Reading the interface between a minibinder and a YmaF family protein

The starting design is a helical minibinder of 71 residues that lays its first helix across the strands and neighboring loops of its target, a YmaF family protein from the Terrabacteria group.

Target sequence: MKKKRPTIKKTRTGSTQAQRHVHEFEGSTKLAEEGADRHNHRFAGVTGQAIRAGASHVHEIDLERTDFLNHFHNLKKIRTGPAISVGNGKHVHFVTGQTTLSDGHVHKFNFATLIQAPLV

Starting binder sequence: DEEAMYEALAIIATAVMNAEDDDEYYRRRAKELAKDLYERFPGEGAFSRERLSKFFSPETLKIFYEIVREL

Backbone model:
Amino acid sequence: MKKKRPTIKKTRTGSTQAQRHVHEFEGSTKLAEEGADRHNHRFAGVTGQAIRAGASHVHEIDLERTDFLNHFHNLKKIRTGPAISVGNGKHVHFVTGQTTLSDGHVHKFNFATLIQAPLV
Amino acid sequence: DEEAMYEALAIIATAVMNAEDDDEYYRRRAKELAKDLYERFPGEGAFSRERLSKFFSPETLKIFYEIVREL
């Protein structure tokens, strides 16, 4: 027998929830700067776990890099919008926000996640 | 497979959302993805009004229709 069951905290424990689902995503930021400096950044990643939000849920995104040429930005503590049902028990989330400041500017972004996974 | 269709629609929606600013690249990407999806799910499969309205806002749906009209 192996290894381990989840560790029980000694005192009061909240429920230990298994990962319910996450969403993969990919996209680009919107353009920023002007003239020859005008550019955007591409990104891909995975959300965190579902977080209850009223009658729906959201996810948090923390992404370390959105690379272009000689600098990058992060998506830091970005919350998605609520679940959007697309049929057959599947859903996506719309995500809007702005990147961290880097190289003297930020970029806005607007994208949809892919449908939810767990791996079932 | 319906899951593959939903994934493709989500990717297309992101491309259309980006076509506003970087219109040549993302417009071409959205067009290519829409063409591929239509070929995999012809007829009323992926592009029914009901289904599209779930992945696009009214504003981005207008851009999507402009892009697919060029196909």

Along that helix, binder Glu3 and Tyr6 meet the target around Lys90, binder Glu7 and Ile11 lie against target Leu114, and binder Thr14 and Met17 rest on target Phe111. The following loop reaches target Lys30 and Leu31, while the third helix covers target Val86. However plausible, these structures and the binding effects below are predictions, not measurements. Each variant is made from, and compared with, the best design so far, called the parent.

What happens on mutating binder tyrosine 26 to asparagine? The tyrosine sits in the second helix and leans on target Ser28.

Result: The mutation is computed to be favorable, and this variant becomes the parent. Asn26 forms a hydrogen bond with target Ser28, and binder Asn18 gains one to that serine's backbone. A small polar side chain probably suits this polar spot better than a bulky ring.

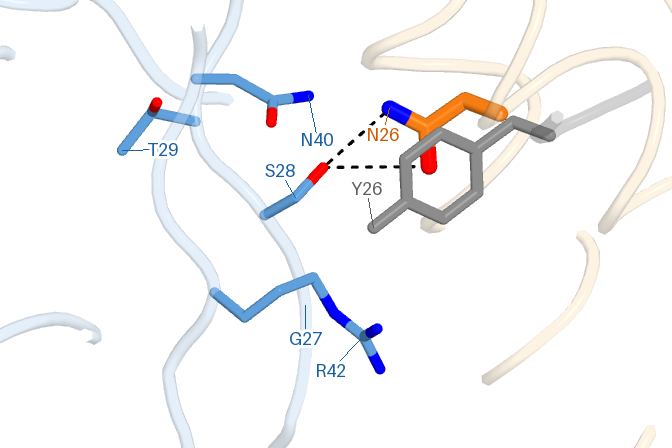
Tyrosine 26 to asparagine, with the old side chain gray, the new one orange and target residues, including Ser28, blue. Only one of the repeated predictions is pictured each time, with dashes for its possible hydrogen bonds; some don't hold up in repeat predictions, and the text doesn't count them.

Does changing binder leucine 71 to glutamine matter? This residue ends the chain and has no lasting contact with the target.

Result: The change is expected to reduce affinity, so Leu71 stays. Glutamine does not engage the target either, and the contacts leave the loss unexplained.

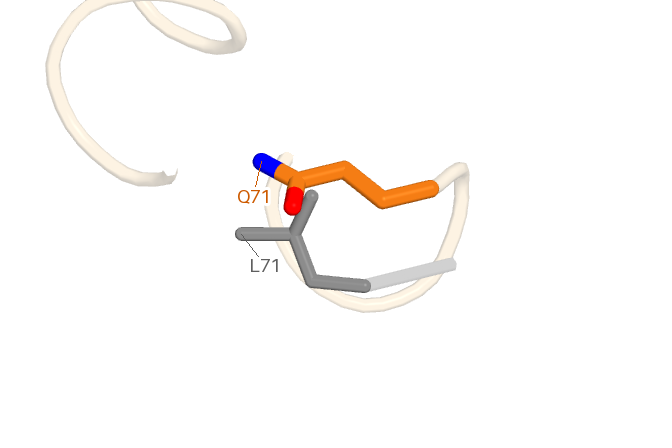
Leucine 71 to glutamine, with no target residue near enough to draw.

Binder Thr60, in the fourth helix, has no regular partner on the target. What comes of mutating threonine 60 to glutamine?

Result: Predicted binding is about the same, and the parent is kept. Gln60 just grazes target Asn110, presumably too lightly to matter.

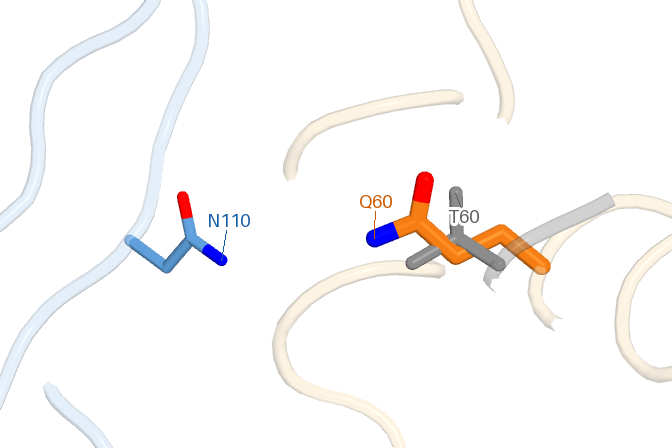
Threonine 60 to glutamine, beside target Asn110.

In the third helix, binder Phe55 rests against target Val86. How does the design respond to changing phenylalanine 55 to tryptophan?

Result: This is computed to be strongly unfavorable and is dropped. Trp55 reaches target Val92 as well as Val86, but the backbone of binder Met17 loses its hydrogen bond to target Lys30. The larger ring may shift how the binder sits, adding local contact at a cost elsewhere.

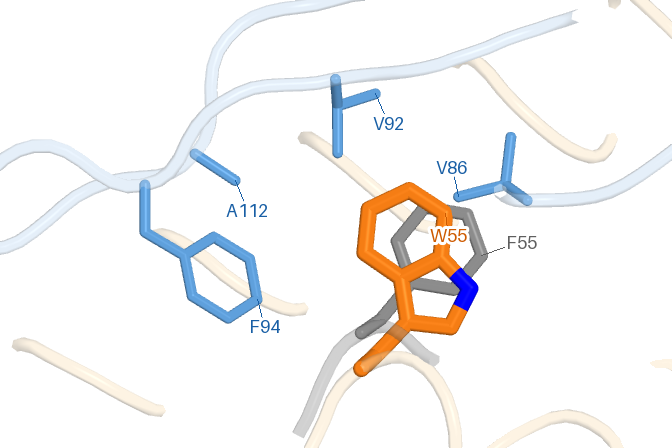
Phenylalanine 55 to tryptophan, with target Val86, Val92, Phe94 and Ala112.

Binder Glu7 lies against target Leu114 and Ile115 and hydrogen bonds to the latter's backbone. What is the effect of mutating glutamate 7 to methionine?

Result: Affinity is expected to fall sharply, and the parent stands. Met7 touches both hydrophobic residues but loses the hydrogen bond. The likely lesson is that this target loop, despite its greasy side chains, has a backbone that needs a polar partner.

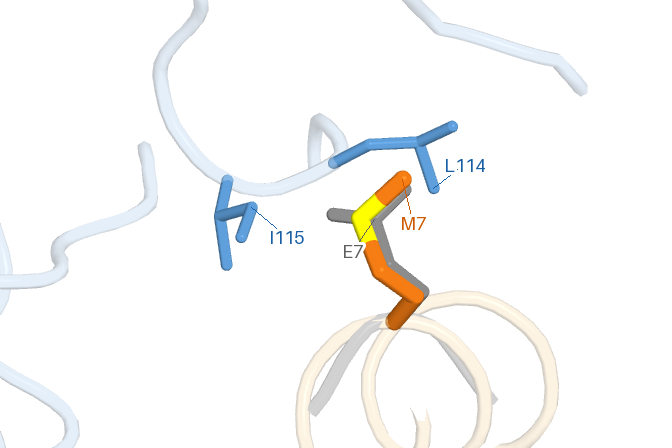
Glutamate 7 to methionine, beside target Leu114 and Ile115.

What about binder glutamate 7 to leucine, replacing the same contacts with target Leu114 and Ile115?

Result: Leucine is also computed to be highly unfavorable and is discarded. The variant cannot be placed reliably on the target, so its contacts are unknown. A leucine side chain cannot hydrogen bond, which is consistent with the explanation for methionine.

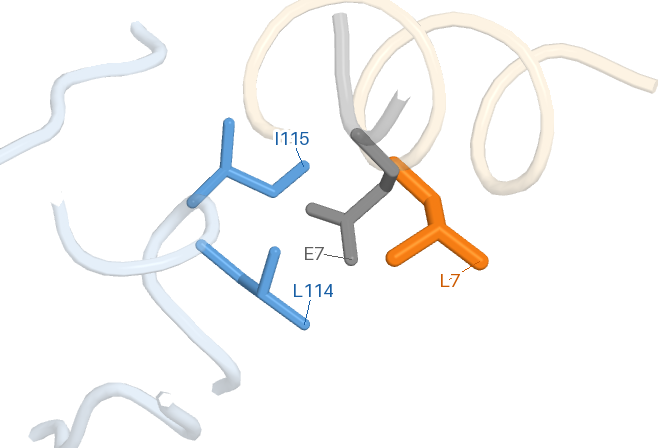
Glutamate 7 to leucine, with target Leu114 and Ile115.

In the loop after the first helix, binder Asp23 touches target Leu31 and hydrogen bonds to target Asn40. How does mutating aspartate 23 to leucine fare?

Result: The computed effect is roughly neutral, so Asp23 remains. Leu23 keeps the Leu31 contact without the hydrogen bond. Binder Asp21 gains contact with target Leu31, binder Asn18 switches its hydrogen bond from target Ser28 to Lys30, and binder Ile11 and Arg29 let go of target Glu26. These gains and losses may roughly cancel.

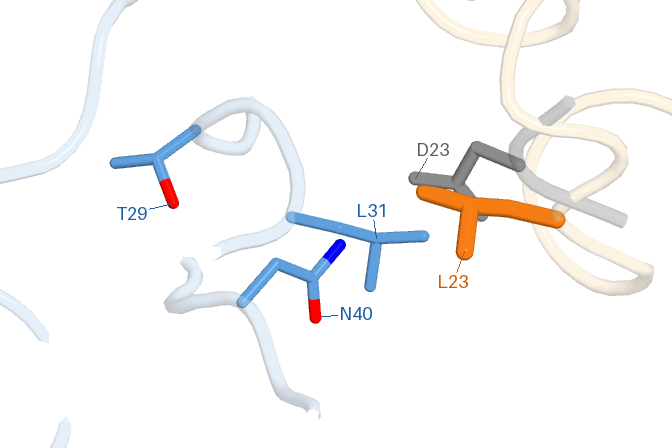
Aspartate 23 to leucine, with target Thr29, Leu31 and Asn40.

In the same loop, binder Glu20 forms a salt bridge with target Lys30. What follows from changing glutamate 20 to tyrosine?

Result: The mutation is expected to reduce affinity greatly and is set aside. Tyr20 only brushes Lys30. A neutral ring apparently cannot stand in for a carboxylate beside this positive charge.

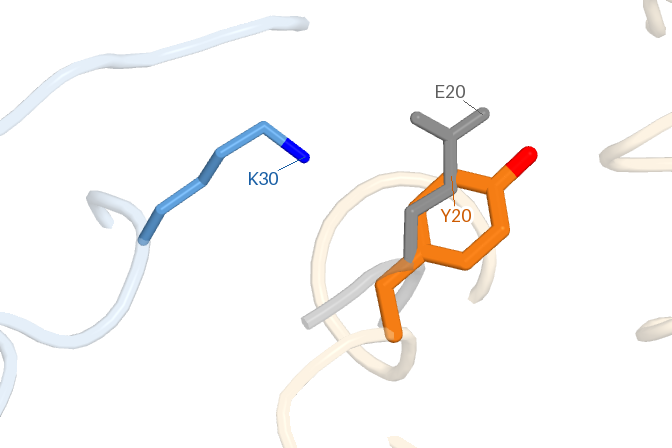
Glutamate 20 to tyrosine, beside target Lys30.

Early in the first helix, binder Glu3 lies against target Lys90 and Ile115 and pairs with the lysine's charge. What does mutating glutamate 3 to aspartate do?

Result: It is expected to enhance affinity, and Asp3 joins Asn26 in the parent. The shorter acid retains the salt bridge and the Ile115 contact, though it no longer lies along Lys90, and binder Met17 gains contact with target Ala112. Making the same charge pair with a less flexible side chain may account for the gain.

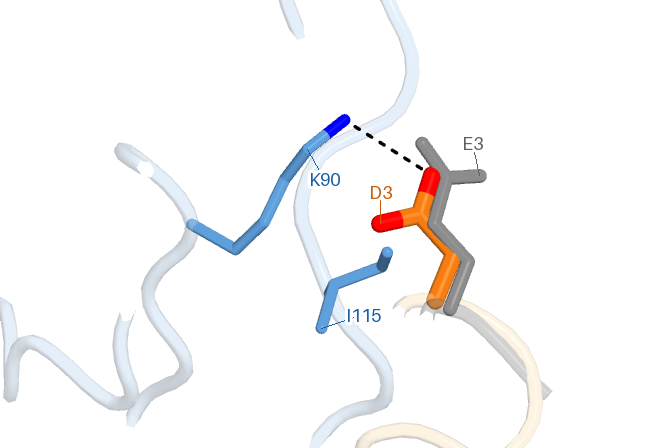
Glutamate 3 to aspartate, with target Lys90 and Ile115.

One helical turn along, binder Tyr6 now spreads over target Val86, Gly87, Asn88 and Lys90. What is predicted for tyrosine 6 to leucine?

Result: Little changes in predicted affinity, and tyrosine is retained. Leu6 still meets Val86 and Lys90, while binder Glu2 and Asp3 pick up target Asn88. Binder Met17 loses target Ala112, and binder Glu20 loses a hydrogen bond to the backbone of target Leu31. Hydrophobic bulk seems sufficient here, even without a ring.

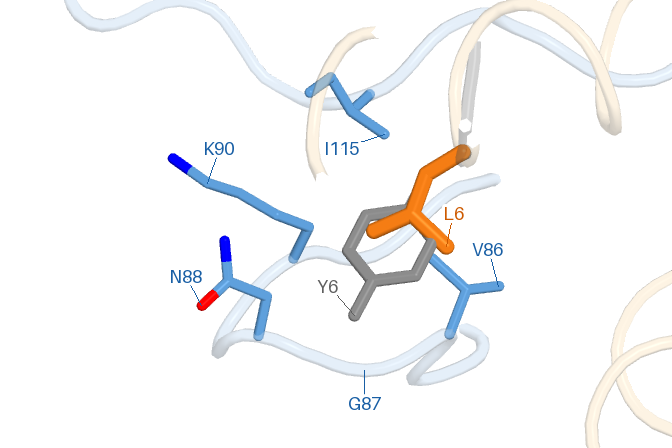
Tyrosine 6 to leucine, with target Val86, Gly87, Asn88 and Lys90.

With binder Tyr6 covering that same patch, what happens on changing tyrosine 6 to aspartate?

Result: The variant is computed to be very unfavorable and goes no further. Asp6 scarcely reaches target Val86. Farther away, binder Glu20 loses its bond to the backbone of target Leu31, and binder Asp22 its salt bridge with target Arg38. A short, charged side chain is probably a poor cover for valine.

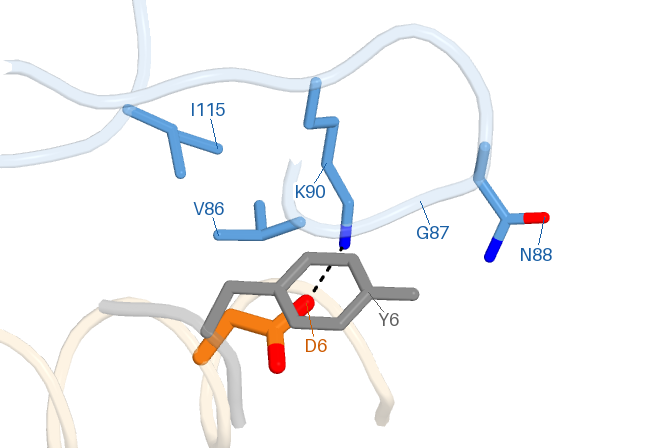
Tyrosine 6 to aspartate, with target Val86, Gly87, Asn88 and Lys90.

Binder Thr14 sits on target Phe111 and hydrogen bonds to the backbone of target Ala112. How does threonine 14 to serine compare?

Result: Modelled affinity is essentially unchanged, and the parent keeps threonine. Ser14 preserves both interactions, and binder Asn18 gains contact with target Lys30. This suggests that the shared hydroxyl matters more than threonine's methyl group.

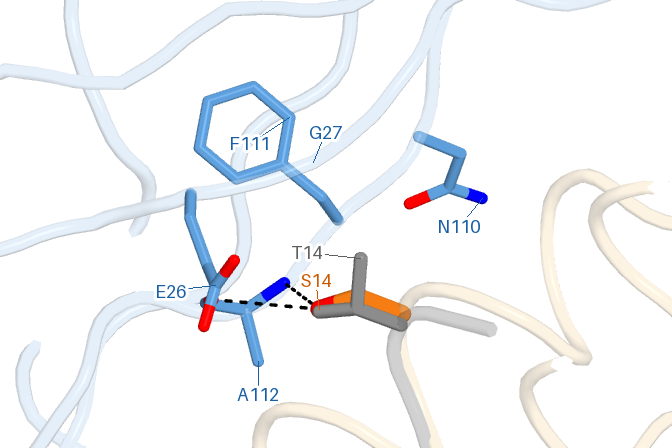
Threonine 14 to serine, with target Asn110, Phe111 and Ala112.

In the current parent, binder Glu20 touches target Lys30 and Leu31, hydrogen bonds to the latter's backbone and forms a salt bridge with target Arg38. What comes of mutating glutamate 20 to tryptophan?

Result: A large drop in affinity is predicted, so Glu20 stays. No dependable model of the bound variant emerges. As with tyrosine, the likely trouble is lost negative charge, added bulk or both.

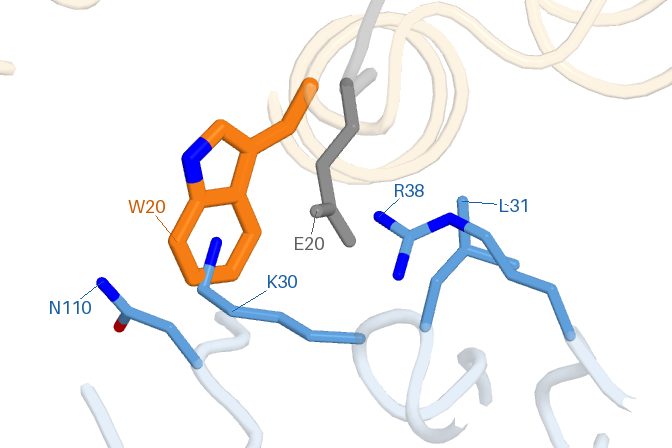
Glutamate 20 to tryptophan, overlaid on the parent's pose, with target Lys30, Leu31, Arg38 and Asn110.

Midway along the first helix, binder Ile11 contacts target Glu26 and Leu114. What is the effect of changing isoleucine 11 to arginine?

Result: Arginine is computed to be favorable and is carried into the parent. Arg11 keeps both contacts and adds a salt bridge with Glu26, so its long stem probably serves the leucine while its charged tip suits the acid. Elsewhere, binder Asn18 gains contact with target Thr29 and Lys30, and binder Tyr25 with target Ser28. Binder Met17 leaves target Ala112, and binder Asn26 loses its hydrogen bond to target Ser28.

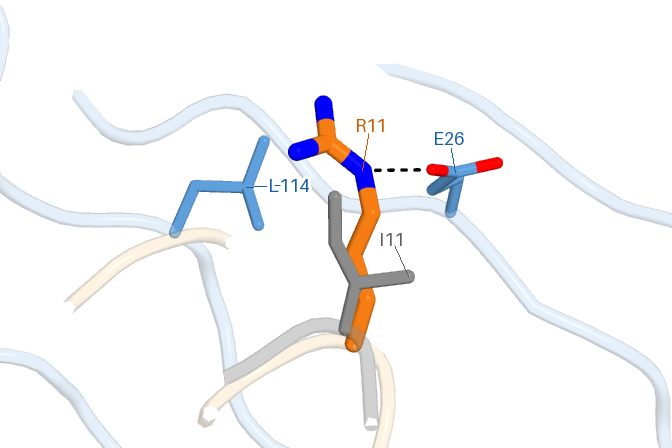
Isoleucine 11 to arginine, with target Glu26 and Leu114.

Binder Glu7 still touches target Leu114 and Ile115 and bonds to the latter's backbone. How does the design take mutating glutamate 7 to asparagine?

Result: The change is computed to be about neutral and is not adopted. Asn7 no longer rests against Ile115, which binder Tyr6 now touches, but keeps the Leu114 contact and the hydrogen bond. Set beside methionine and leucine, this suggests that the bond matters more than the charge.

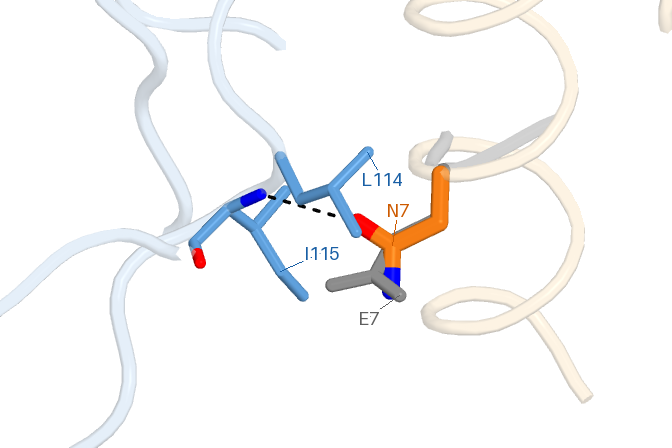
Glutamate 7 to asparagine, beside target Leu114 and Ile115.

What happens on changing binder threonine 14 to tryptophan, where the threonine meets target Phe111 and bonds to the backbone of target Ala112?

Result: The mutation is expected to reduce affinity severely, and Thr14 is kept. Trp14 contacts target Gly27, Ser28 and Phe111 but forfeits the hydrogen bond. Binder Asn18 loses target Thr29 and Lys30, while binder Glu20 trades its bond to the backbone of target Leu31 for a salt bridge with target Lys30. The ring probably crowds a site suited to a small hydroxyl.

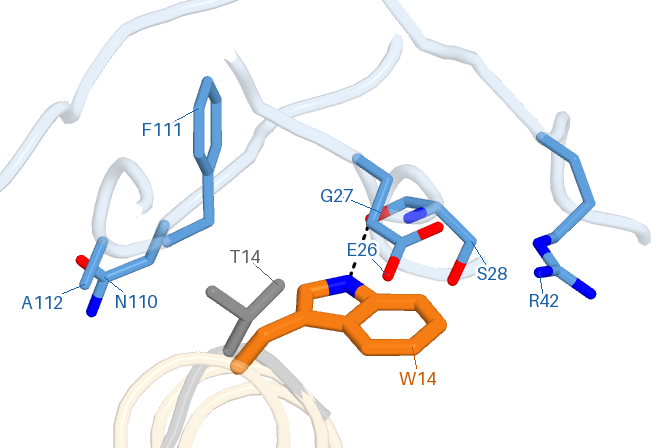
Threonine 14 to tryptophan, with target Gly27, Ser28, Phe111 and Ala112.

The best design overall combines tyrosine 26 to asparagine, glutamate 3 to aspartate and isoleucine 11 to arginine. It is computed to be far more favorable than the start, and its interface is predicted with confidence.

Final binder sequence: DEDAMYEALARIATAVMNAEDDDEYNRRRAKELAKDLYERFPGEGAFSRERLSKFFSPETLKIFYEIVREL

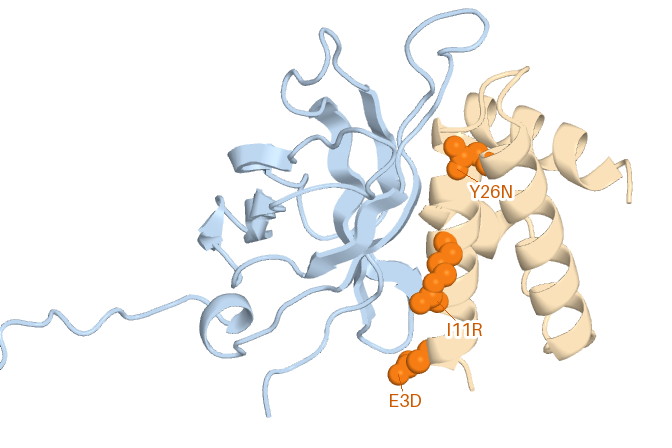
The whole final complex, with the target pale blue, the binder pale orange and the side chains that differ from the start as orange spheres.

For this target, the predictions favor a binder whose first helix and following loop carry the interface, combining hydrophobic contact with hydrogen bonds to the target's backbone. Binder position 7 needs a polar partner for the backbone of target Ile115, either glutamate or asparagine. Position 14 needs a small hydroxyl, threonine or serine, for the backbone of target Ala112. Tyrosine or leucine at position 6 and phenylalanine at 55 cover target Val86. Binder Met17 rests on target Phe94 and Phe111, though no variant tests it.

The predictions also favor complementary charges: aspartate at binder position 3 for target Lys90, arginine at 11 for target Glu26, and glutamate at 20 near target Lys30 and Arg38. At binder position 26 they prefer asparagine to tyrosine, although its hydrogen bond is absent from the final model. They argue against hydrophobic replacements at position 7, aspartate at 6, aromatic rings at 20, tryptophan at 14 or 55 and, for reasons the contacts do not show, glutamine at 71.